# Mutating a helical minibinder against a winged helix-turn-helix regulator

A tyrosine in a cysteine-rich loop stands out at one end of an otherwise mostly helical binding site. It belongs to our target, a bacterial winged helix-turn-helix transcriptional regulator. The binder is a 65-residue miniprotein with two helices. All structures and binding outcomes here are predictions, with no experimental measurements behind them.

Target sequence: MTKSLVEKVYTYNKALSEPQRIKMMKIICSTEENTICVSDIARILNISQPAATKHLKILCDAGFIKRKRIGSNVFYTEDIATIEDYKKVLEYSFVQGFKPCRFGYDCDNCPYKETCA

Starting binder: MKWSDDEEEAIEKLSSLVQQLQPAIIEMFRDARRSRDGRKRRERFREIFRSVLEKVFSLLEEFFS

A model of the two together, with the target as the first chain:
């Protein structure tokens, strides 16, 4: 894993912190592959195509959706593996980053205070 | 496509919860291992973060399963 846990969570959270992008994900997940394009998304959400393109790029860069050109058309489909990775990364952050101190936070008597993890 | 009021509320809630996770995660990992006070702040944020995380998982399952 070459990207840090914090970097992955930051990227994922930023992508999903905007209500319009959550709506886009919901639309894309409810459609079949190779059916939804930027003009459809802009129409459904009542936003401009440039605004929709900007949001879709953020989702693509985070890996939540895949962009595919077929002829003159560009379609979007969800990447379920990334949604599952988001859940895993959040759960791992909770388990590893928030483990309670097994020494009662008594750092003066802790054998691990120099390398506490 | 028309979003129901309940759907709009759930979407806004998911967005807000995700926004809450970002700074809490960054701060906790940056400071979690340096001091006793940092560890106590992490433990308090852990309880809040767990509650928020459970809600996020529930909404993700509802929206994308």
């Amino acid at each position: 894993m070459t990207k840090s846990l914090v970097e992955k969570v930051y990227t994922y959270n930023k992508a999903l912190s905007e209500p319009q992008r959550i709506k886009m994900m919901k639309i894309i997940c409810s459609t079949e592959e190779n059916t939804i394009c930027v003009s459809d998304i802009a129409r459904i959400l009542n936003i401009s195509q440039p605004a929709a393109t900007k949001h879709l790029k953020i989702l693509c860069d985070a890996g939540f959706i895949k962009r595919k050109r077929i002829g003159s058309n560009v379609f979007y489909t969800e990447d379920i593996a990334t949604i599952e990775d988001y859940k895993k990364v959040l759960e791992y952050s909770f388990v590893q980053g928030f483990k309670p101190c097994r020494f009662g936070y008594d750092c003066d008597n802790c054998p691990y205070k120099e390398t506490c993890a | 496509m028309k979003w129901s009021d309940d759907e709009e509320e759930a979407i806004e809630k998911l967005s807000s919860l995700v926004q809450q996770l970002q700074p809490a995660i960054i701060e906790m990992f940056r400071d979690a291992r340096r001091s006793r006070d940092g560890r106590k702040r992490r433990e308090r944020f852990r309880e809040i973060f767990r509650s928020v995380l459970e809600k996020v998982f529930s909404l993700l399952e509802e929206f994308f399963s």

Each trial mutates the working design, meaning the best binder so far, and is compared with it.

Trial 1. What does p.Met28Phe do in helix 1, where the binder's methionine rests against target Phe98? Result: the variant scores below the working design and is dropped. It cannot be placed reliably on the target, but a rigid ring may fit this spot less easily than flexible methionine.

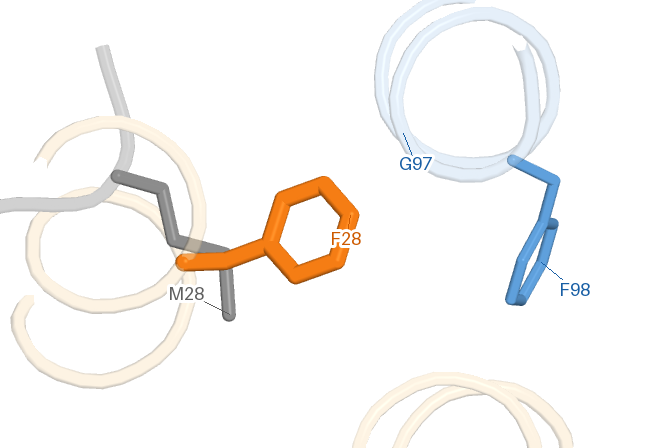
The p.Met28Phe mutation beside target Gly97 and Phe98, with the old side chain gray, the new one orange and target residues blue. These views use one predicted model apiece and draw its polar contacts as dashes; the text counts only contacts that most of the models share.

Trial 2. Binder Ser15, in helix 1, hydrogen bonds to the backbone of target Ser17 and touches Pro19. How does p.Ser15Tyr fare? Result: predicted binding is weaker, so serine stays. The new contacts are uncertain, though a position this near the target backbone plausibly lacks room for tyrosine.

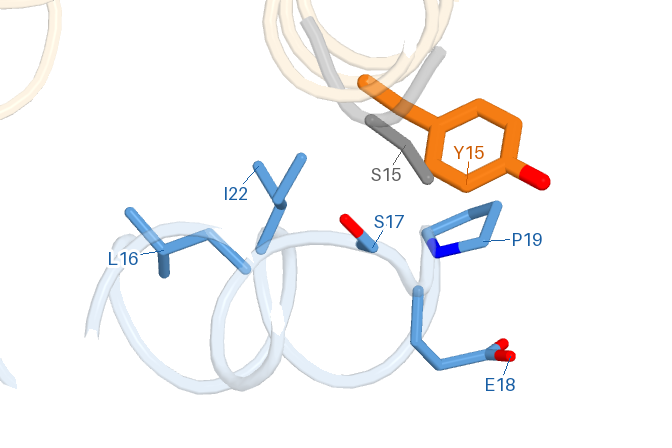
The p.Ser15Tyr mutation near target Ser17, Pro19 and Ile22.

Trial 3. What follows from p.Ile11Trp, at a helix 1 position nestled among target Pro19, Ile22 and Lys23? Result: the variant is predicted to bind far worse and is discarded. No dependable binding arrangement emerges. The large indole probably overfills a space that suits isoleucine.

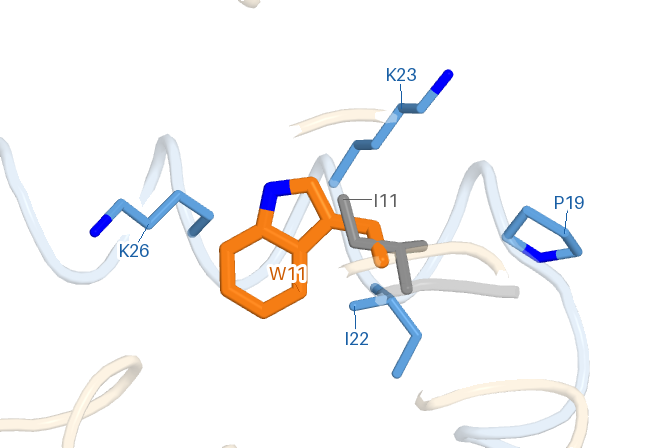
The p.Ile11Trp mutation with target Pro19, Ile22, Lys23 and Lys26.

Trial 4. Binder Leu60, in helix 2, lies against target Tyr86 and Lys87. What is the effect of p.Leu60Lys? Result: it is predicted to be strongly deleterious, and leucine stays. The modelled complex is unreliable, but trading hydrophobic packing for a positive charge beside Lys87 is a likely cause.

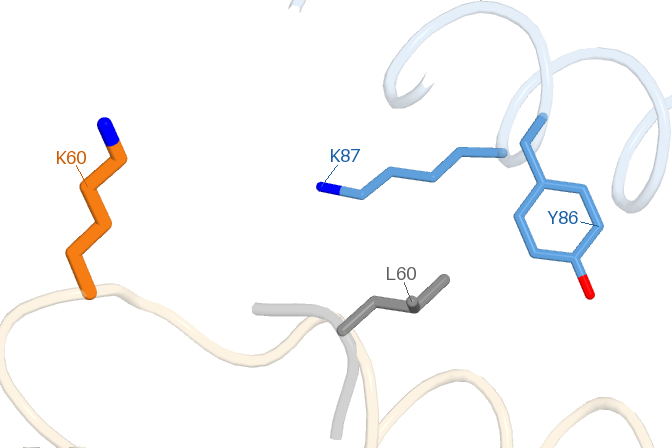
The p.Leu60Lys variant laid onto the earlier pose, beside target Tyr86 and Lys87.

Trial 5. Does p.Phe57Tyr matter in helix 2, where the binder's ring meets target Lys87, Leu90 and Glu91? Result: it is predicted to be neutral and is not adopted. Tyrosine keeps only the Lys87 contact, and binder Gln22 and Phe29 also lose some packing. The contacts do not explain why this costs so little.

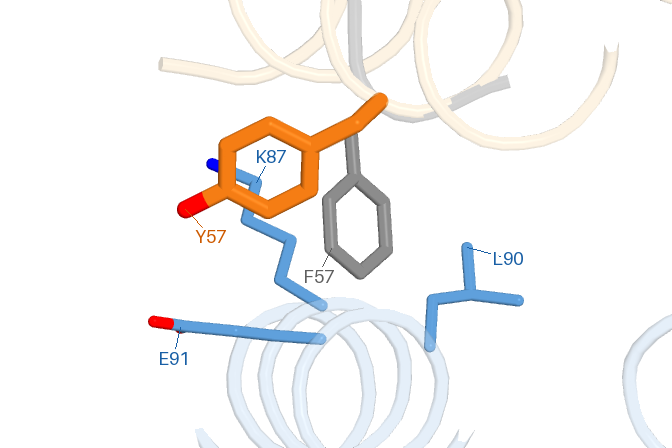
The p.Phe57Tyr mutation with target Lys87, Leu90 and Glu91.

Trial 6. Trp3, in the binder's N-terminal loop, covers target Lys23, Lys26 and Ile27. What happens with p.Trp3Ala? Result: the variant scores below the working design and is set aside. Its placement is uncertain. A methyl group presumably cannot cover Ile27 and the lysines' hydrocarbon stems as a ring does.

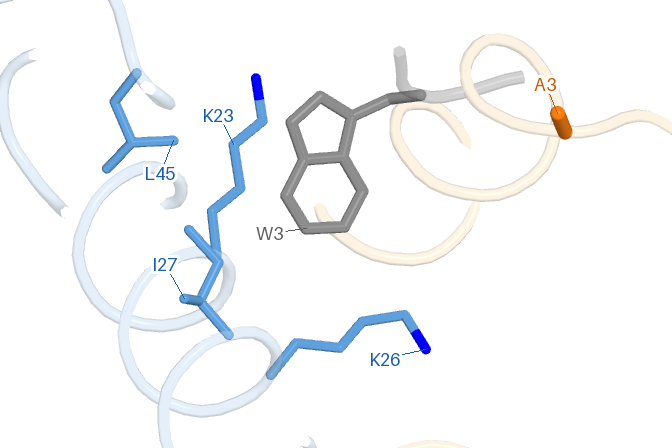
The p.Trp3Ala variant laid onto the earlier pose, near target Lys23, Lys26 and Ile27.

Trial 7. How does p.Leu21Gln play out in helix 1, where the binder's leucine touches target Leu90? Result: predicted binding is weaker, and leucine remains. No trustworthy contacts are available, but a polar amide is probably a poor partner for the nonpolar Leu90.

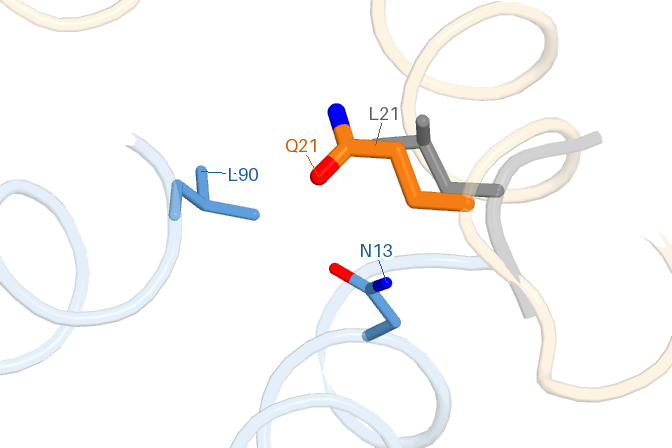
The p.Leu21Gln mutation near target Asn13 and Leu90.

Trial 8. What does p.Leu60Arg do to the helix 2 leucine that leans on target Tyr86 and Lys87? Result: the variant is predicted to bind worse and is dropped. Its binding mode is unresolved. Together with the lysine variant, it suggests that this spot prefers a hydrophobic side chain to a positive one.

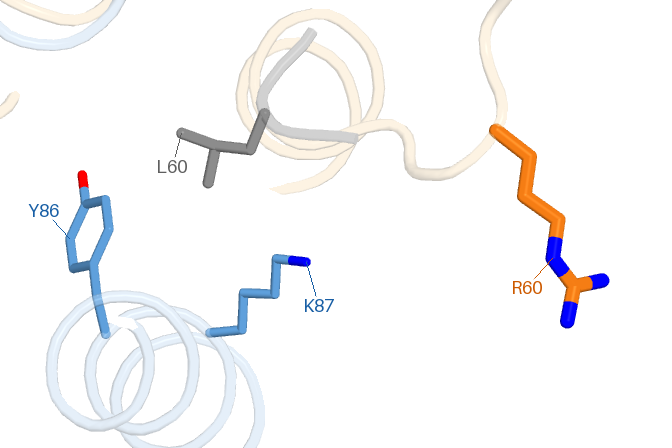
The p.Leu60Arg variant laid onto the earlier pose, beside target Tyr86 and Lys87.

Trial 9. Binder Glu12 in helix 1 touches target Pro19, while binder Arg46 in helix 2 touches target Phe98. What comes of combining p.Glu12Trp and p.Arg46Phe? Result: predicted binding is about the same, and neither is kept. Each new ring retains the old partner, but binder Met28 and Phe49 lose contact with Phe98. The mutations may each be harmless, or their effects may cancel.

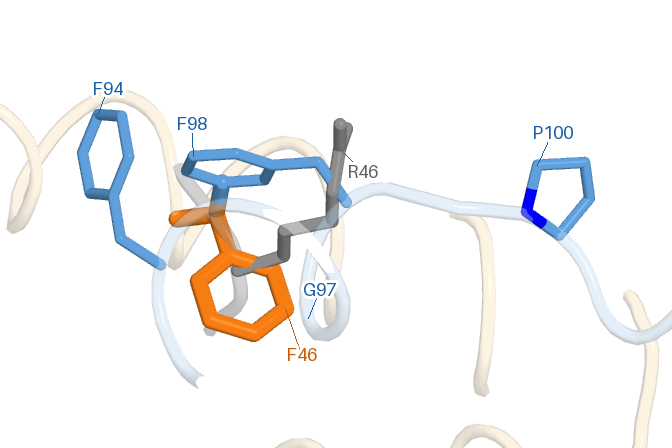
The p.Arg46Phe mutation with target Phe94, Gly97 and Phe98.

Trial 10. How does p.Leu21Tyr fare at the helix 1 position facing target Leu90? Result: it is predicted to be deleterious, so leucine stays. The variant has no reliable placement. Glutamine and tyrosine both bring polar groups, and tyrosine adds bulk, which points to a preference for a medium-sized nonpolar residue.

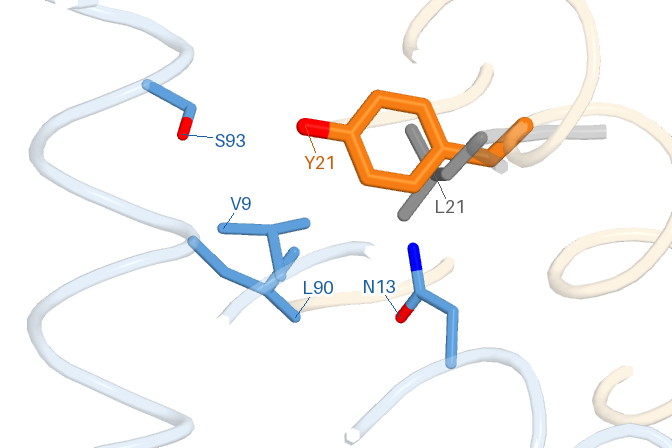
The p.Leu21Tyr mutation near target Val9, Asn13, Leu90 and Ser93.

Trial 11. What is the effect of p.Trp3Phe on the loop residue lying across target Lys23, Lys26 and Ile27? Result: the variant scores above the working design and replaces it. Phenylalanine keeps the same partners. Binder Met1 now reaches target Ile44, while binder Gln22 loses its hydrogen bond to the backbone of target Tyr10. Given the alanine result, a ring seems useful here, and the smaller one may let the loop settle more comfortably.

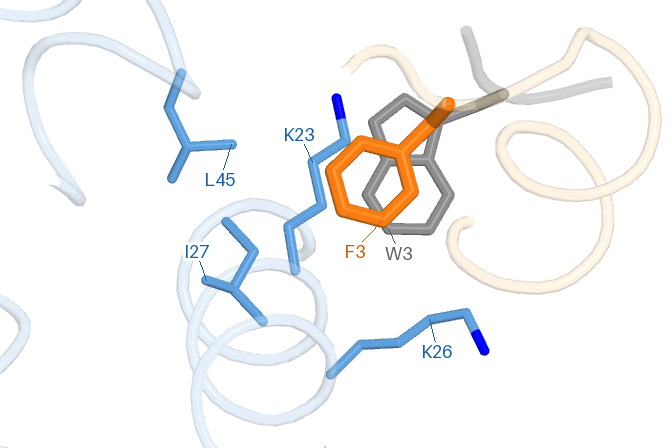
The p.Trp3Phe mutation with target Lys23, Lys26 and Ile27.

Trial 12. Binder Lys2, in the N-terminal loop, has no lasting target contact, and Ile25 in helix 1 touches target Val9. What do p.Lys2Phe and p.Ile25Tyr do together? Result: predicted binding is stronger, and both are carried forward. Tyr25 keeps Val9, reaches target Leu90 and Ser93, and hydrogen bonds to the Leu90 backbone. Phe2 finds no steady partner, and binder Ser15 loses its hydrogen bond to target Ser17. Tyrosine's bridge between target helices is a plausible reason, but this trial cannot divide the credit.

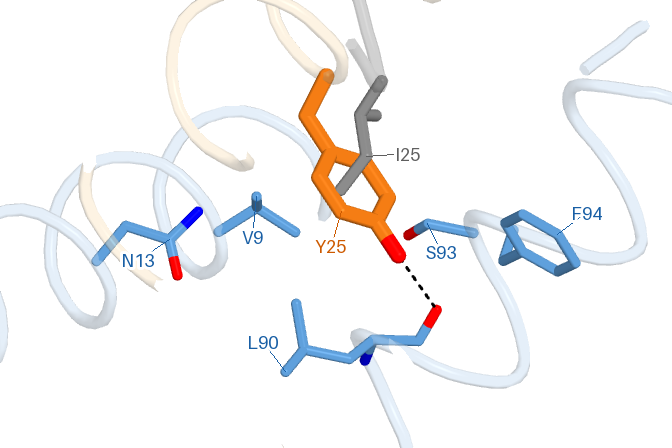
The p.Ile25Tyr mutation with target Val9, Leu90 and Ser93.

Trial 13. At the binder's tip, Met1 touches target Ile44, and in helix 2, Leu53 sits against target Leu90 and Phe94. How do p.Met1Tyr and p.Leu53Val fare as a pair? Result: the variant is predicted to bind worse and is discarded. Tyr1 makes no consistent contact and Val53 only grazes Leu90, although binder Tyr25 gains a hydrogen bond to target Ser93. Lost packing at either mutated position could be responsible.

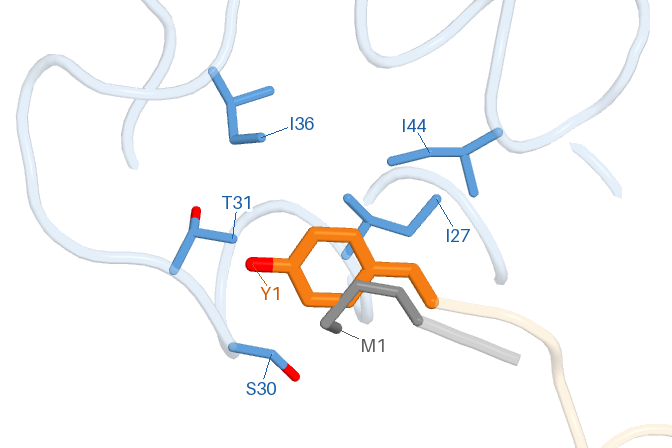
The p.Met1Tyr mutation near target Ile27, Ile36 and Ile44.

Trial 14. Binder Tyr25 spans target Val9, Leu90 and Ser93, while Arg39 in helix 2 rests on target Tyr105, the tyrosine in the cysteine-rich loop. What happens with p.Tyr25Ala plus p.Arg39Glu? Result: the pair scores about level with the working design and is not kept. Ala25 only brushes target Val9 and Phe94, and Glu39 scarcely reaches Tyr105. Binder Ser15 regains its hydrogen bond to target Ser17, which may compensate, but the contacts do not clearly explain the tie.

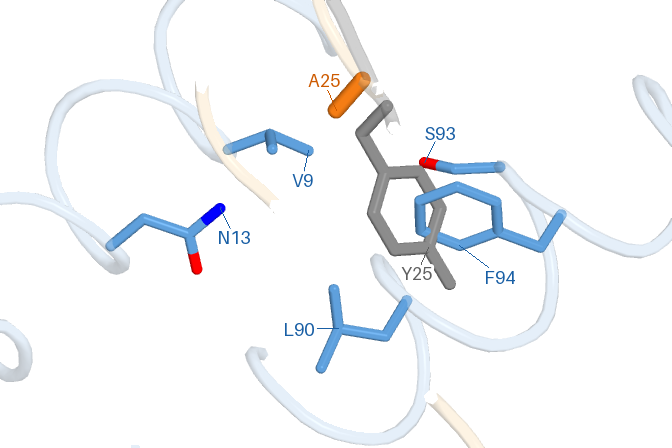
The p.Tyr25Ala mutation near target Val9, Leu90, Ser93 and Phe94.

Trial 15. What does p.Arg39Tyr do at the helix 2 position beside target Tyr105? Result: the variant is predicted to bind far better and becomes the working design. Tyr39 touches the same partner, and no contacts change elsewhere, so contacts alone do not explain the size of the gain. Two aromatic rings may pack more favorably, and tyrosine has less flexibility to lose on binding than arginine.

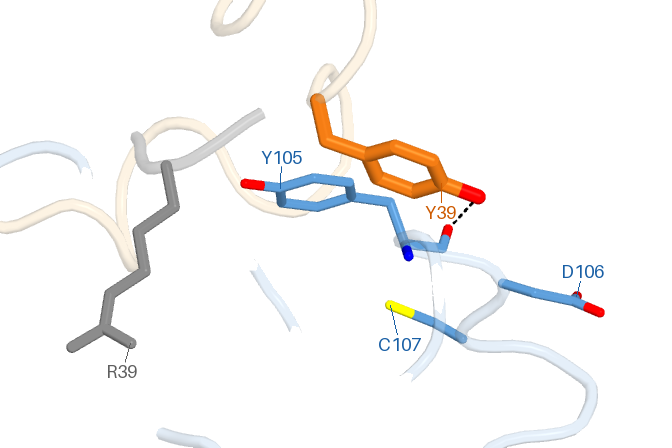
The p.Arg39Tyr mutation near target Tyr105, Asp106 and Cys107, with the old binder laid onto the new pose.

Trial 16. In helix 2, binder Arg46 now lies along target Phe94 and Phe98, and binder Leu53 meets target Leu90 and Phe94. What comes of p.Arg46Val with p.Leu53Lys? Result: predicted binding is much weaker, and both are dropped. Val46 touches only Phe98. Lys53 keeps leucine's partners and adds a salt bridge to target Glu91, while binder Tyr25 and Arg42 lose hydrogen bonds to the target backbone. Reduced cover of the phenylalanines, a charge on a hydrophobic patch, or both may outweigh the new bridge.

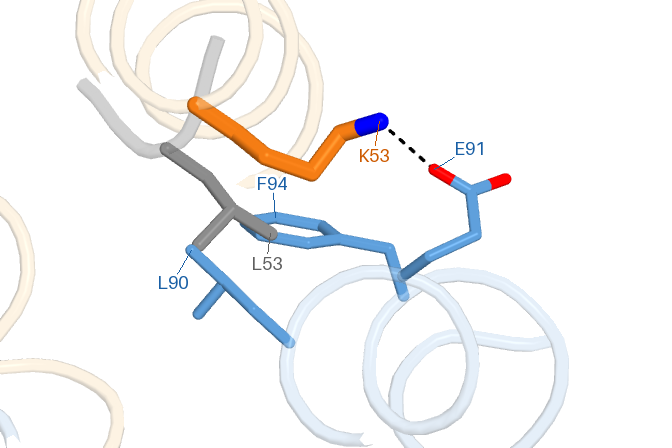
The p.Leu53Lys mutation with target Leu90, Glu91 and Phe94.

Trial 17. How does p.Tyr25Ala fare alone, replacing the helix 1 ring that touches target Val9 and Ser93 and hydrogen bonds to the Leu90 backbone? Result: it scores far below the working design, so tyrosine stays. Ala25 has no steady partner, and binder Gln22 and Met28 lose contacts, although Ser15 and Leu21 gain some. Tyr25 appears to anchor this region. The same mutation is tolerated alongside Glu39 in trial 14, so its cost seems to depend on the rest of the binder.

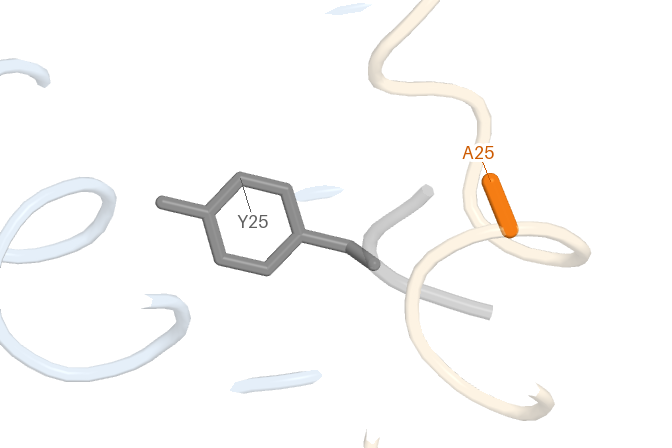
The p.Tyr25Ala mutation with the old binder laid onto the new pose and no target residue close enough to draw.

Trial 18. What does p.Arg46Val do by itself, where the helix 2 arginine stretches across target Phe94 and Phe98? Result: it is predicted to be strongly deleterious and is not kept. Valine reaches only Phe94, and binder Tyr25 loses its hold on target Leu90, despite new contacts elsewhere. This mutation could therefore account for trial 16 without Lys53. Since phenylalanine is tolerated here in the trial 9 pair, reach probably matters more than charge.

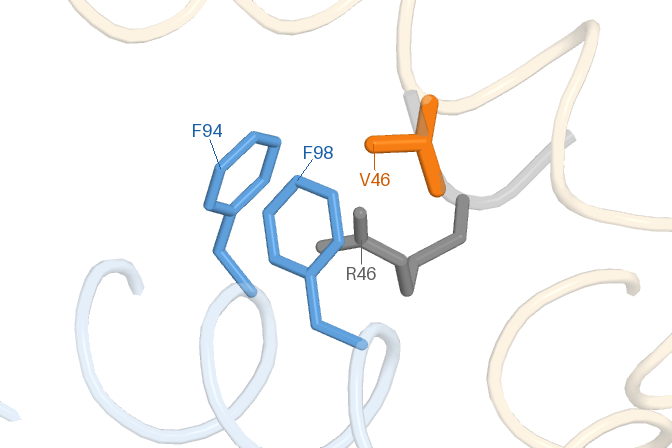
The p.Arg46Val mutation with target Phe94 and Phe98.

The best design overall comes from trial 15. It carries p.Lys2Phe, p.Trp3Phe, p.Ile25Tyr and p.Arg39Tyr, and is predicted to bind far better than the starting binder. Its interface is modelled with confidence, and in this model binder Phe2 does reach target Ile27 and Ile44.

Final binder: MFFSDDEEEAIEKLSSLVQQLQPAYIEMFRDARRSRDGYKRRERFREIFRSVLEKVFSLLEEFFS

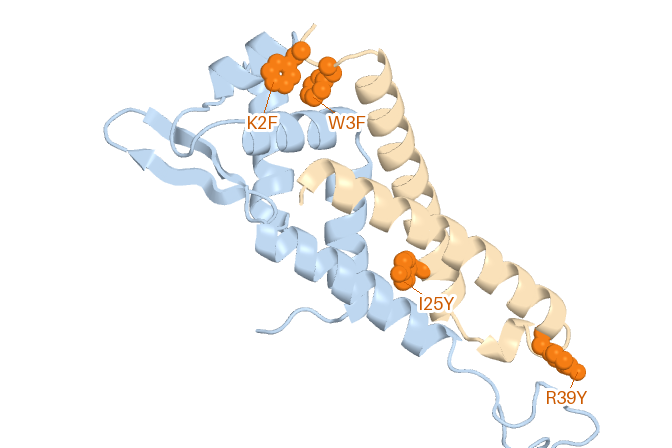
The whole final complex, with the target pale blue, the binder pale orange and side chains that differ from the start as orange spheres.

The predictions favor a long, largely hydrophobic binder face with well-placed rings: Phe3 over target Lys23, Lys26 and Ile27, Tyr25 between target Val9 and Leu90, and Tyr39 against target Tyr105. They favor medium-sized aliphatic residues at binder positions 11, 21 and 60, a small residue at 15, flexible methionine at 28, and a side chain at 46 large enough to cover target Phe94 and Phe98. Salt bridges from binder Glu8 and Glu61 to target Lys23 and Lys87, respectively, appear in both the starting and final models but are untested.

The predictions disfavor bulky rings at binder positions 11, 15 and 28, polar groups at 21, positive charge at 60, and short replacements at 3, 46 or, with Tyr39 present, 25.